Designing a minibinder against dihydrofolate reductase

The target is dihydrofolate reductase from Pseudomonadota.

Target sequence: MPEILLSAMVAVSDNQVIGKDNSLPWRLSNDLKWFKKTTMGKPVIMGRKTYQSLPGLLPGRPHIVITRDRHFTAKGAVVVNSLEDALIAGESAARQIDANEMVIIGGAEIYHLALSKLDRVYLTRVHATIEGDTFFPELDPSQWVELSCDFYNKSDKDMFDHSFVLLERKRT

Starting binder: MSDLTEDELIEFLSSELIAFIKSQKVKSEEIFLNYVDMFSINPDFDDEQYEKFEKEMEKRGKKYFKELLQ

Co-folded model of the target and the binder:
């Protein structure tokens, strides 16, 4: 059976902030285009809070939602109660749509649970110090290689300078 | 099989997004605009459709924040 890569996609400030009050604490239109391009045609795995923060379903991307809340219903999504079950569902969804990757899109708890299993990180570096209440863990630079880094200036719809970085876990 | 007109689609999507924004109890213009951006990428708008949607959401945003201050 072909291997399905596990990735995370996340935008992180200079001080490791990824959120404030269950929202992104910035407007970066370019990052949303990067997100769509990167995740299109791949299953997306998320926690309940991240699912509830989406204003609508993400077309072309099977949704897998992790929660222990038995009363939770998720229109248009597969609901599971563990990361292990999410990975099983994600691999099945990926094979059905002929994708070779599934992408964790948050939140902080899910990133922490999956960290040791990630093959790649699609990292947006937001070049600013931002007040927030939700954080991404520091990655050990000895365990990750930077495959690419593309810098962009702030603009009318991008509040801050930012870079799109692809990180891959070193195989040793 | 009938399709929605462009105006009908914009009205429907704008109404859905405002309802979502209310459910999130959004209080800042930056967060409001971020939701507008997030929602606009889903229906694969062309540039003209995006501009029309953005203009409609600007109008609805003014109303939303005016009502929030009452």
């Amino acid at each position: 059976m072909p291997e399905i890569l596990l990735s995370a996609m996340v935008a992180v400030s200079d001080n490791q902030v990824i959120g404030k009050d269950n929202s992104l604490p910035w407007r970066l239109s370019n990052d949303l285009k990067w997100f769509k391009k990167t995740t299109m045609g791949k299953p997306v795995i998320m926690g309940r809070k991240t699912y509830q923060s989406l204003p609508g379903l993400l077309p072309g991307r099977p949704h897998i939602v992790i929660t222990r809340d038995r009363h939770f219903t998720a229109k248009g999504a597969v609901v599971v109660n563990s990361l292990e079950d999410a990975l099983i569902a994600g691999e099945s969804a990926a094979r059905q749509i002929d994708a070779n990757e599934m992408v964790i899109i948050g939140g902080a708890e899910i990133y922490h649970l999956a960290l040791s299993k990630l093959d790649r990180v699609y990292l947006t570096r937001v070049h600013a110090t931002i007040e927030g209440d939700t954080f991404f863990p520091e990655l050990d630079p000895s365990q990750w290689v930077e495959l690419s880094c593309d810098f962009y200036n702030k603009s009318d719809k991008d509040m801050f300078d930012h870079s799109f970085v692809l990180l891959e876990r070193k195989r040793t | 099989m009938s399709d929605l007109t462009e105006d009908e689609l914009i009205e429907f999507l704008s109404s859905e997004l405002i309802a979502f924004i209310k459910s999130q109890k959004v209080k800042s213009e930056e967060i409001f605009l971020n939701y507008v951006d997030m929602f606009s990428i889903n229906p694969d708008f062309d540039d003209e459709q995006y501009e029309k949607f953005e203009k409609e959401m600007e109008k609805r945003g003014k109303k939303y924040f005016k009502e929030l201050l009452q």

All structures and binding effects described here are computed predictions, not laboratory measurements.

Does D37→W reduce the binder's predicted affinity for the target?

Result: Yes, it reduces it. D37, on the binder's second helix, forms a salt bridge with target R27, and the mutant cannot be placed reliably on the target. Tryptophan removes the negative charge and adds bulk, either of which could be responsible.

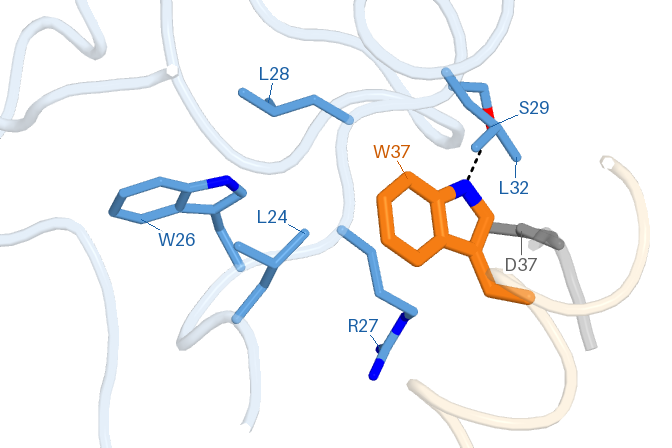
D37→W near target W26, R27 and S29, with the old side chain gray, the new one orange and the target's residues blue. Throughout, dashed lines are the polar contacts of just the one model drawn; the discussion ignores those that don't recur across predictions.

Does the D44→N mutant enhance predicted binding to the target?

Result: No, it reduces it. Neither side chain at this binder loop position holds a lasting contact with the target. Nearby binder N42 loses its contact with target P59, so the effect may be indirect.

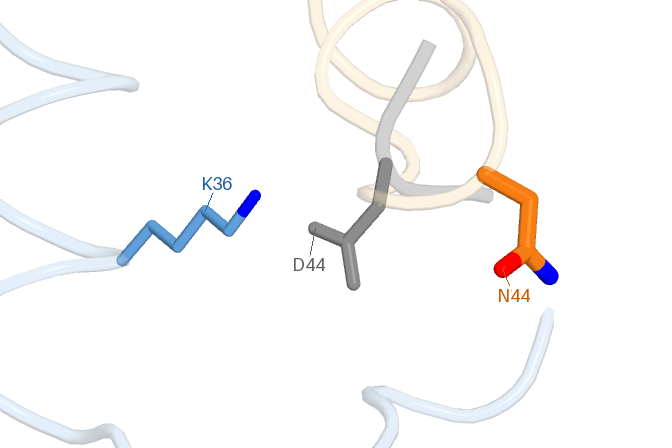
D44→N beside target K36.

Is predicted binding impaired by E30→L?

Result: Not at all; it is greatly enhanced, and this mutant becomes the best design so far. On the second helix, glutamate lies against target M159, whereas leucine settles against the target loop of P25, W26 and R27. Binder I31 also gains contact with target S23, and binder N34 hydrogen-bonds to the backbone of target W26. A compact hydrophobic side chain probably suits the loop's nonpolar surfaces and helps seat the helix.

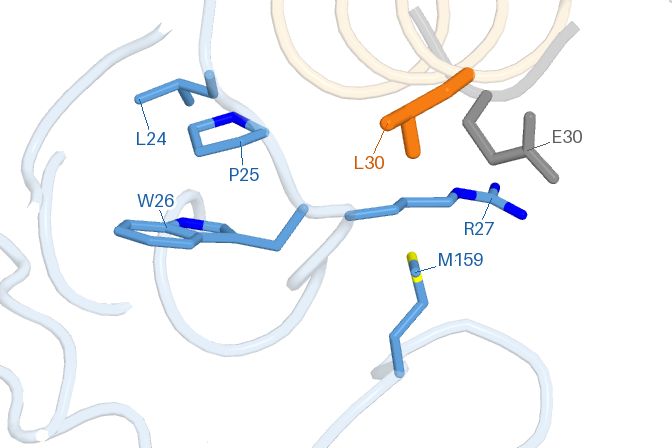
E30→L with target P25, W26, R27 and M159.

Does L17→F + Q24→N + L30→Y + D37→N reduce predicted affinity?

Result: Yes, sharply. No dependable binding pose emerges. In the best design so far, L17 and Q24 of the first helix only graze target P55 and Q52, while L30 fits the target loop and D37 bonds to target R27 and S29. Crowding at 30 and lost charge at 37 are plausible causes, but cannot be separated.

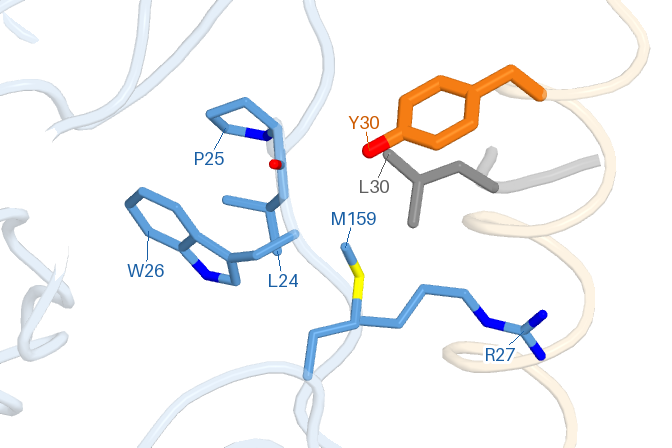
L30→Y beside target P25, W26 and R27.

Does the Y35→P mutant enhance modelled binding?

Result: No, it greatly reduces it. Binder Y35 rests against target P55, and with proline the model finds no convincing complex. Proline removes the aromatic ring and lacks the backbone NH that a helix needs, so it may also distort the second helix.

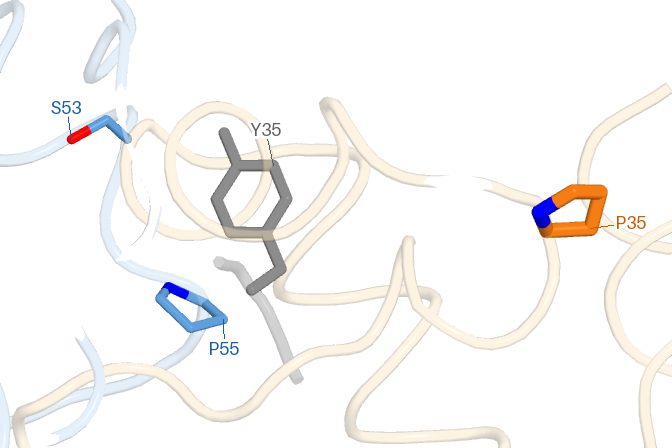
Y35→P, overlaid near target S53 and P55.

Is predicted binding impaired by F20→H + L33→H + Y35→F + E54→R?

Result: Yes, severely. On the first helix, F20 covers target S53, L54 and P55, whereas histidine hydrogen-bonds to the backbone of target Q52 and L54. Binder H33 still meets target R27, and binder F35 extends its contact from target P55 to S53 and L54. On the third helix, arginine loses the glutamate's salt bridge to target K157. The new contacts apparently do not repay the losses, though no one mutation can be blamed.

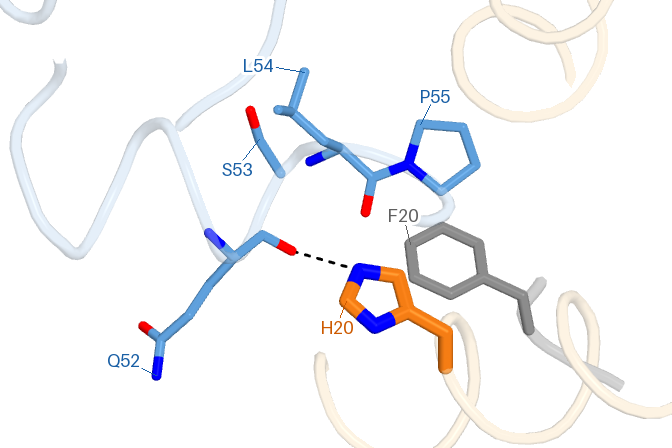
F20→H with target Q52, S53, L54 and P55.

Does M38→F + N42→E + D44→G + D47→E reduce predicted affinity?

Result: No, it raises it, and all four mutations join the best design so far. On the second helix, position 38 moves from target L54 and P55 to P55 and L58, a hydrophobic surface suited to phenylalanine. Binder N42 touched target P59 and hydrogen-bonded to R61; glutamate instead forms a salt bridge with R61, lies along target K36 and makes a backbone hydrogen bond to it.

Glycine at 44 gives up a salt bridge that binder D44 makes with target K36 in the E30→L design. Position 47, on the third helix, makes no stable contact either way. Better packing and charge pairing could both contribute, but neither is tested alone.

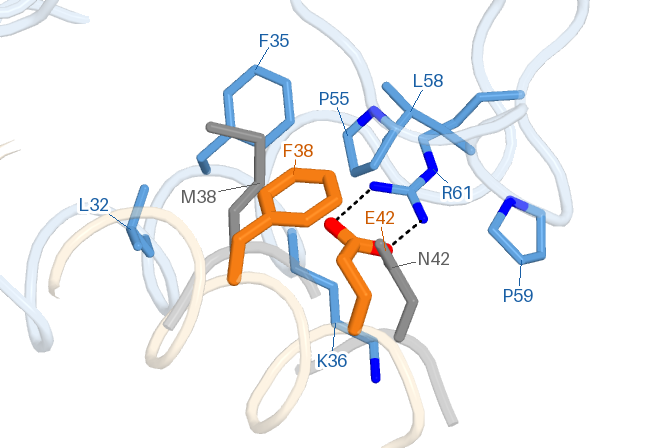
N42→E + M38→F with target K36, P55, L58 and R61.

Does the M1→L mutant enhance predicted binding?

Result: No, binding is essentially unaltered, and M1 stays. Neither residue at the binder's N-terminus engages the target.

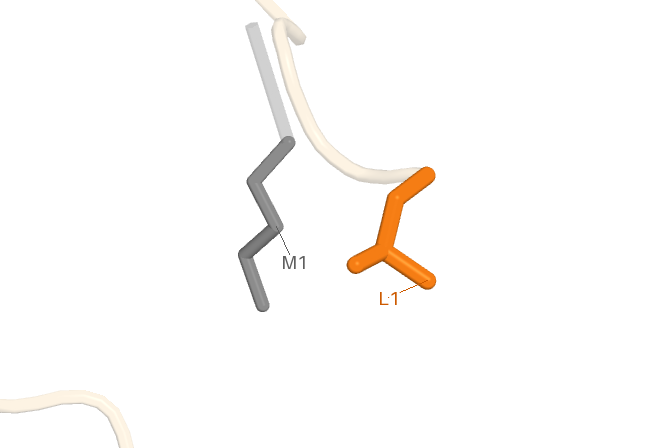
M1→L, overlaid, with no target residue close enough to draw.

Is modelled binding impaired by L30→S + L33→D + N34→V + E54→D?

Result: Yes, badly. The mutant has no reliable placement. Serine shrinks the hydrophobic contact with target P25 to R27, aspartate replaces a leucine lying along R27, and valine has no side-chain amide to bond with the backbone of target W26. Binder E54, now paired with target R27 and K157, is also shortened. Disturbing so much around one loop probably undermines the fit.

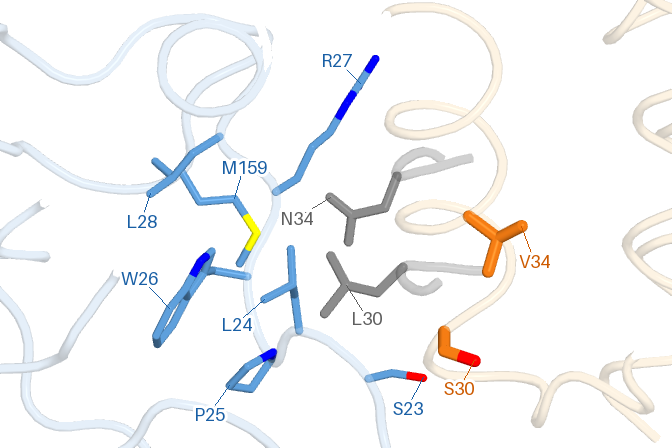
L30→S + N34→V, overlaid near target P25, W26 and R27.

Does E54→S reduce predicted affinity?

Result: No, it leaves it about as is, and E54 is kept. Serine loses the salt bridges to target R27 and K157, while binder Y50 shifts its hydrogen bond from target S29 to R27. Those salt bridges seem dispensable, perhaps because Y50 compensates.

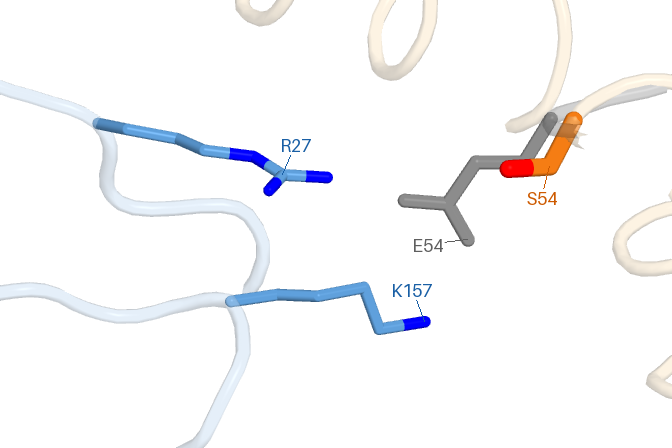
E54→S with target R27 and K157.

Does the Y35→D mutant enhance predicted binding?

Result: No, it greatly reduces it. Binder Y35 now hydrogen-bonds to the backbone of target S53, and the mutant yields no trustworthy pose. Aspartate is short, charged and a poor partner for a backbone carbonyl. Together with the proline result, this suggests that the tyrosine's ring and reach matter.

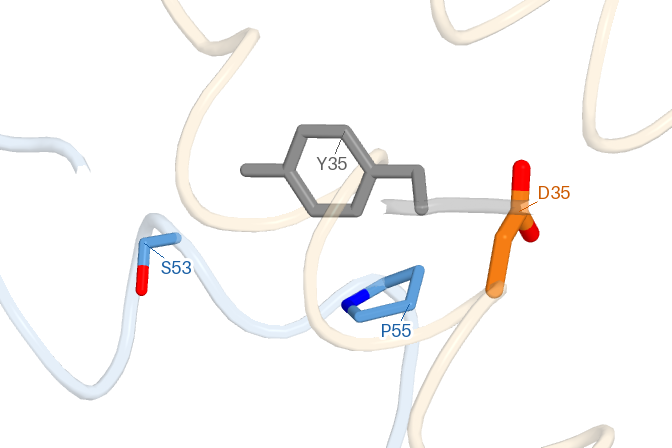
Y35→D, overlaid near target S53 and P55.

Is predicted binding impaired by L30→M + I31→L + L33→M + E42→M?

Result: Yes, heavily. The first three mutations keep their contacts with the target's S23 to R27 loop, and binder M30 also reaches target M159. Binder M42, however, trades the bonds to target K36 and R61 for contact with P59, and binder Y35 and I41 lose contacts too. Position 42 is the likeliest cause, though it is not isolated here.

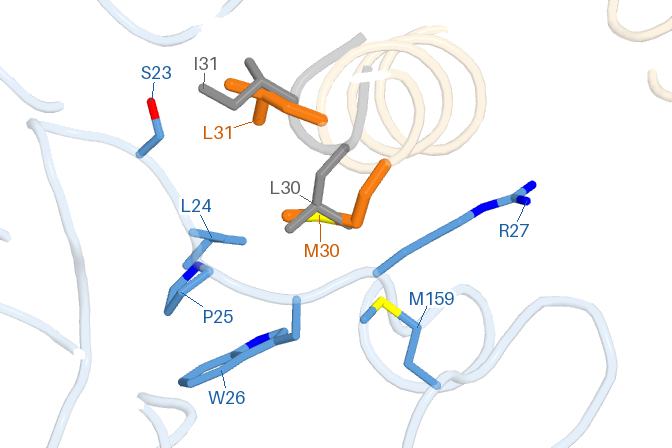
L30→M + I31→L with target S23, P25, W26, R27 and M159.

Does Q24→K + L30→E + N34→G + F38→R reduce modelled affinity?

Result: Yes, by a wide margin. Binder K24 gains a hydrogen bond to the backbone of target N22, but glutamate at 30 leaves the loop and returns to target M159. Glycine at 34 loses the bond to target W26, and arginine at 38 brings a charge against nonpolar target L32 and P55. Reversing the helpful E30→L probably accounts for part of the drop.

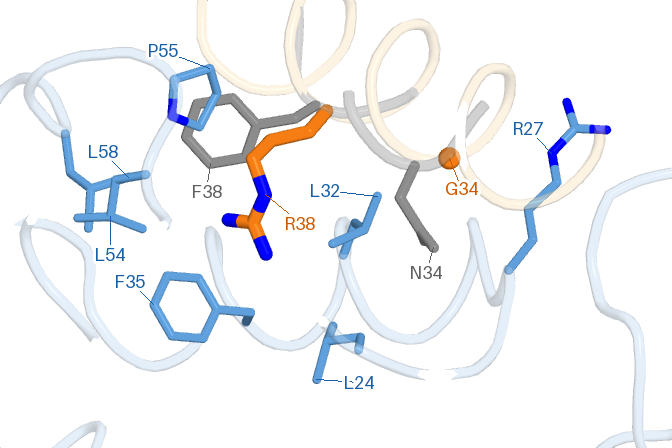
F38→R + N34→G with target R27, L32, P55 and L58.

Does the Y50→M mutant enhance predicted binding?

Result: No, it is about the same, so Y50 remains. This third-helix tyrosine hydrogen-bonds to target S29 and leans on target K157, whereas methionine only brushes K157. As with E54→S, the third helix's contacts appear to be secondary.

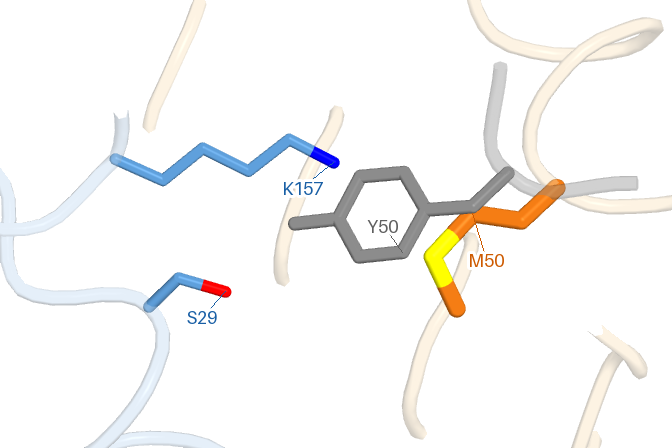
Y50→M with target S29 and K157.

Is predicted binding impaired by L30→F + N34→M + Y35→D + E54→N?

Result: Yes, strongly. No credible complex is found. The mutations enlarge the side chain facing target P25 to R27 and replace the residues bonded to target W26, S53, R27 and K157. Y35→D is very damaging alone, so little can be inferred about the others.

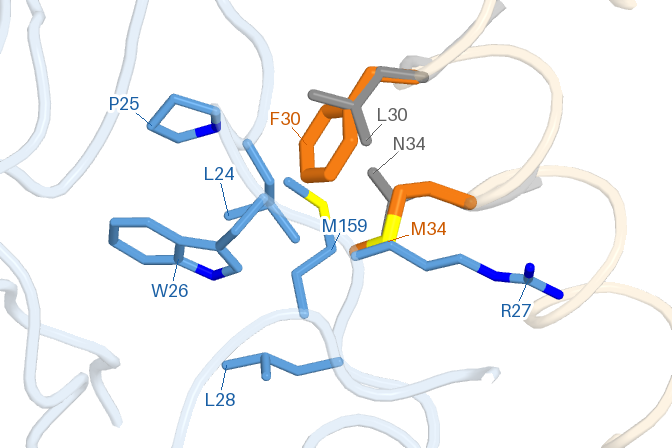
L30→F + N34→M, overlaid near target P25, W26 and R27.

Does E42→R reduce predicted affinity?

Result: Yes, greatly. Arginine loses the glutamate's bonds to target K36 and R61 and only skims target G56, L57 and P59. Binder I41 also loses contact with target S29 and K33. A positive charge is probably unwelcome between two positive target residues.

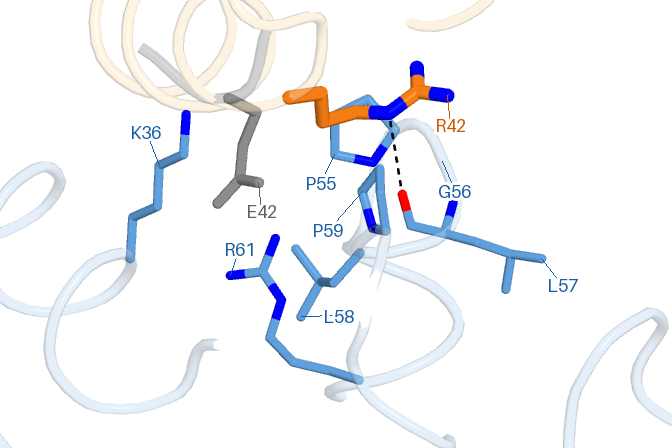
E42→R with target K36, G56, L57, P59 and R61.

Does the E42→K mutant enhance computed binding?

Result: No, it reduces it sharply. Lysine lies against target P59, leaving K36 and R61, and binder I41 loses the same contacts as with arginine. This supports the inference that the site prefers a negative charge.

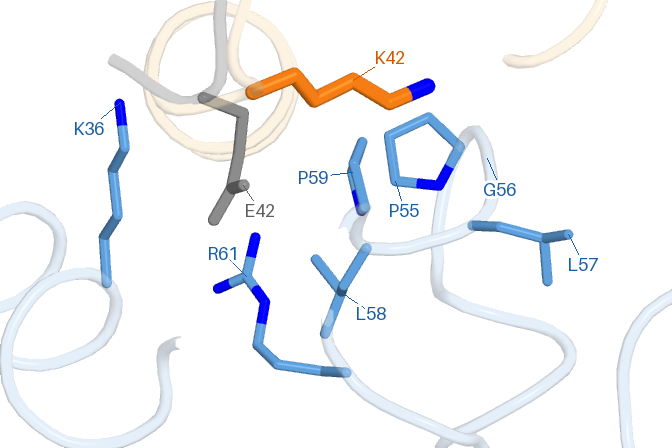
E42→K with target K36, P59 and R61.

Is predicted binding impaired by L33→T + E42→P + Y50→A + E54→D?

Result: Yes, severely. Binder T33 still touches target R27 and binder D54 still pairs with target K157, but binder A50 leaves the interface. Proline at 42 scarcely reaches target K36 and cannot pair with R61. Since positions 50 and 54 tolerate other single mutations, losing E42 is the leading suspect.

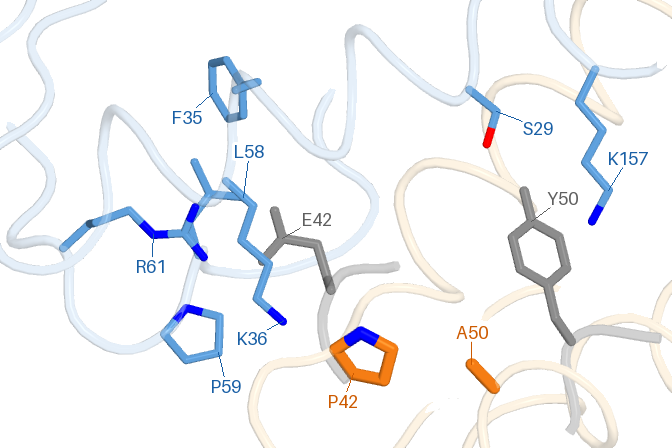
E42→P + Y50→A with target S29, K36, R61 and K157.

The best design overall carries E30→L + M38→F + N42→E + D44→G + D47→E. It is predicted to bind far better than the start, with a confidently modelled interface.

Final binder: MSDLTEDELIEFLSSELIAFIKSQKVKSELIFLNYVDFFSIEPGFDEEQYEKFEKEMEKRGKKYFKELLQ

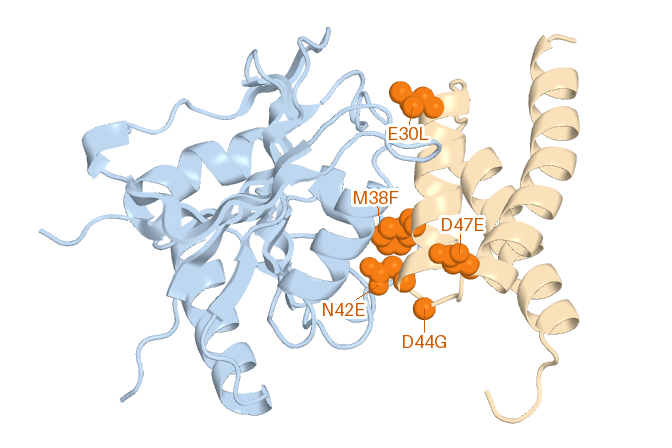
The final complex, with the target pale blue, the binder pale orange and the mutated side chains as orange spheres.

The predictions favor a binder whose second helix carries the interface. Single mutations give the firmest guidance: leucine at 30 against target P25 to R27, tyrosine at 35 reaching target S53, aspartate at 37 paired with target R27, and glutamate at 42 between target K36 and R61.

Less directly, they favor binder phenylalanines at 20, 38 and 39 around target P55, and asparagine at 34 for the backbone of target W26. Hydrophobic binder residues at 31, 33 and 41 complete the fit against target S23, R27 and the S29 to K36 helix. Binder positions 1, 50 and 54 each tolerate the single mutation tried.

The predictions argue against glutamate at 30, proline or aspartate at 35, tryptophan at 37 and, emphatically, a positive charge at 42.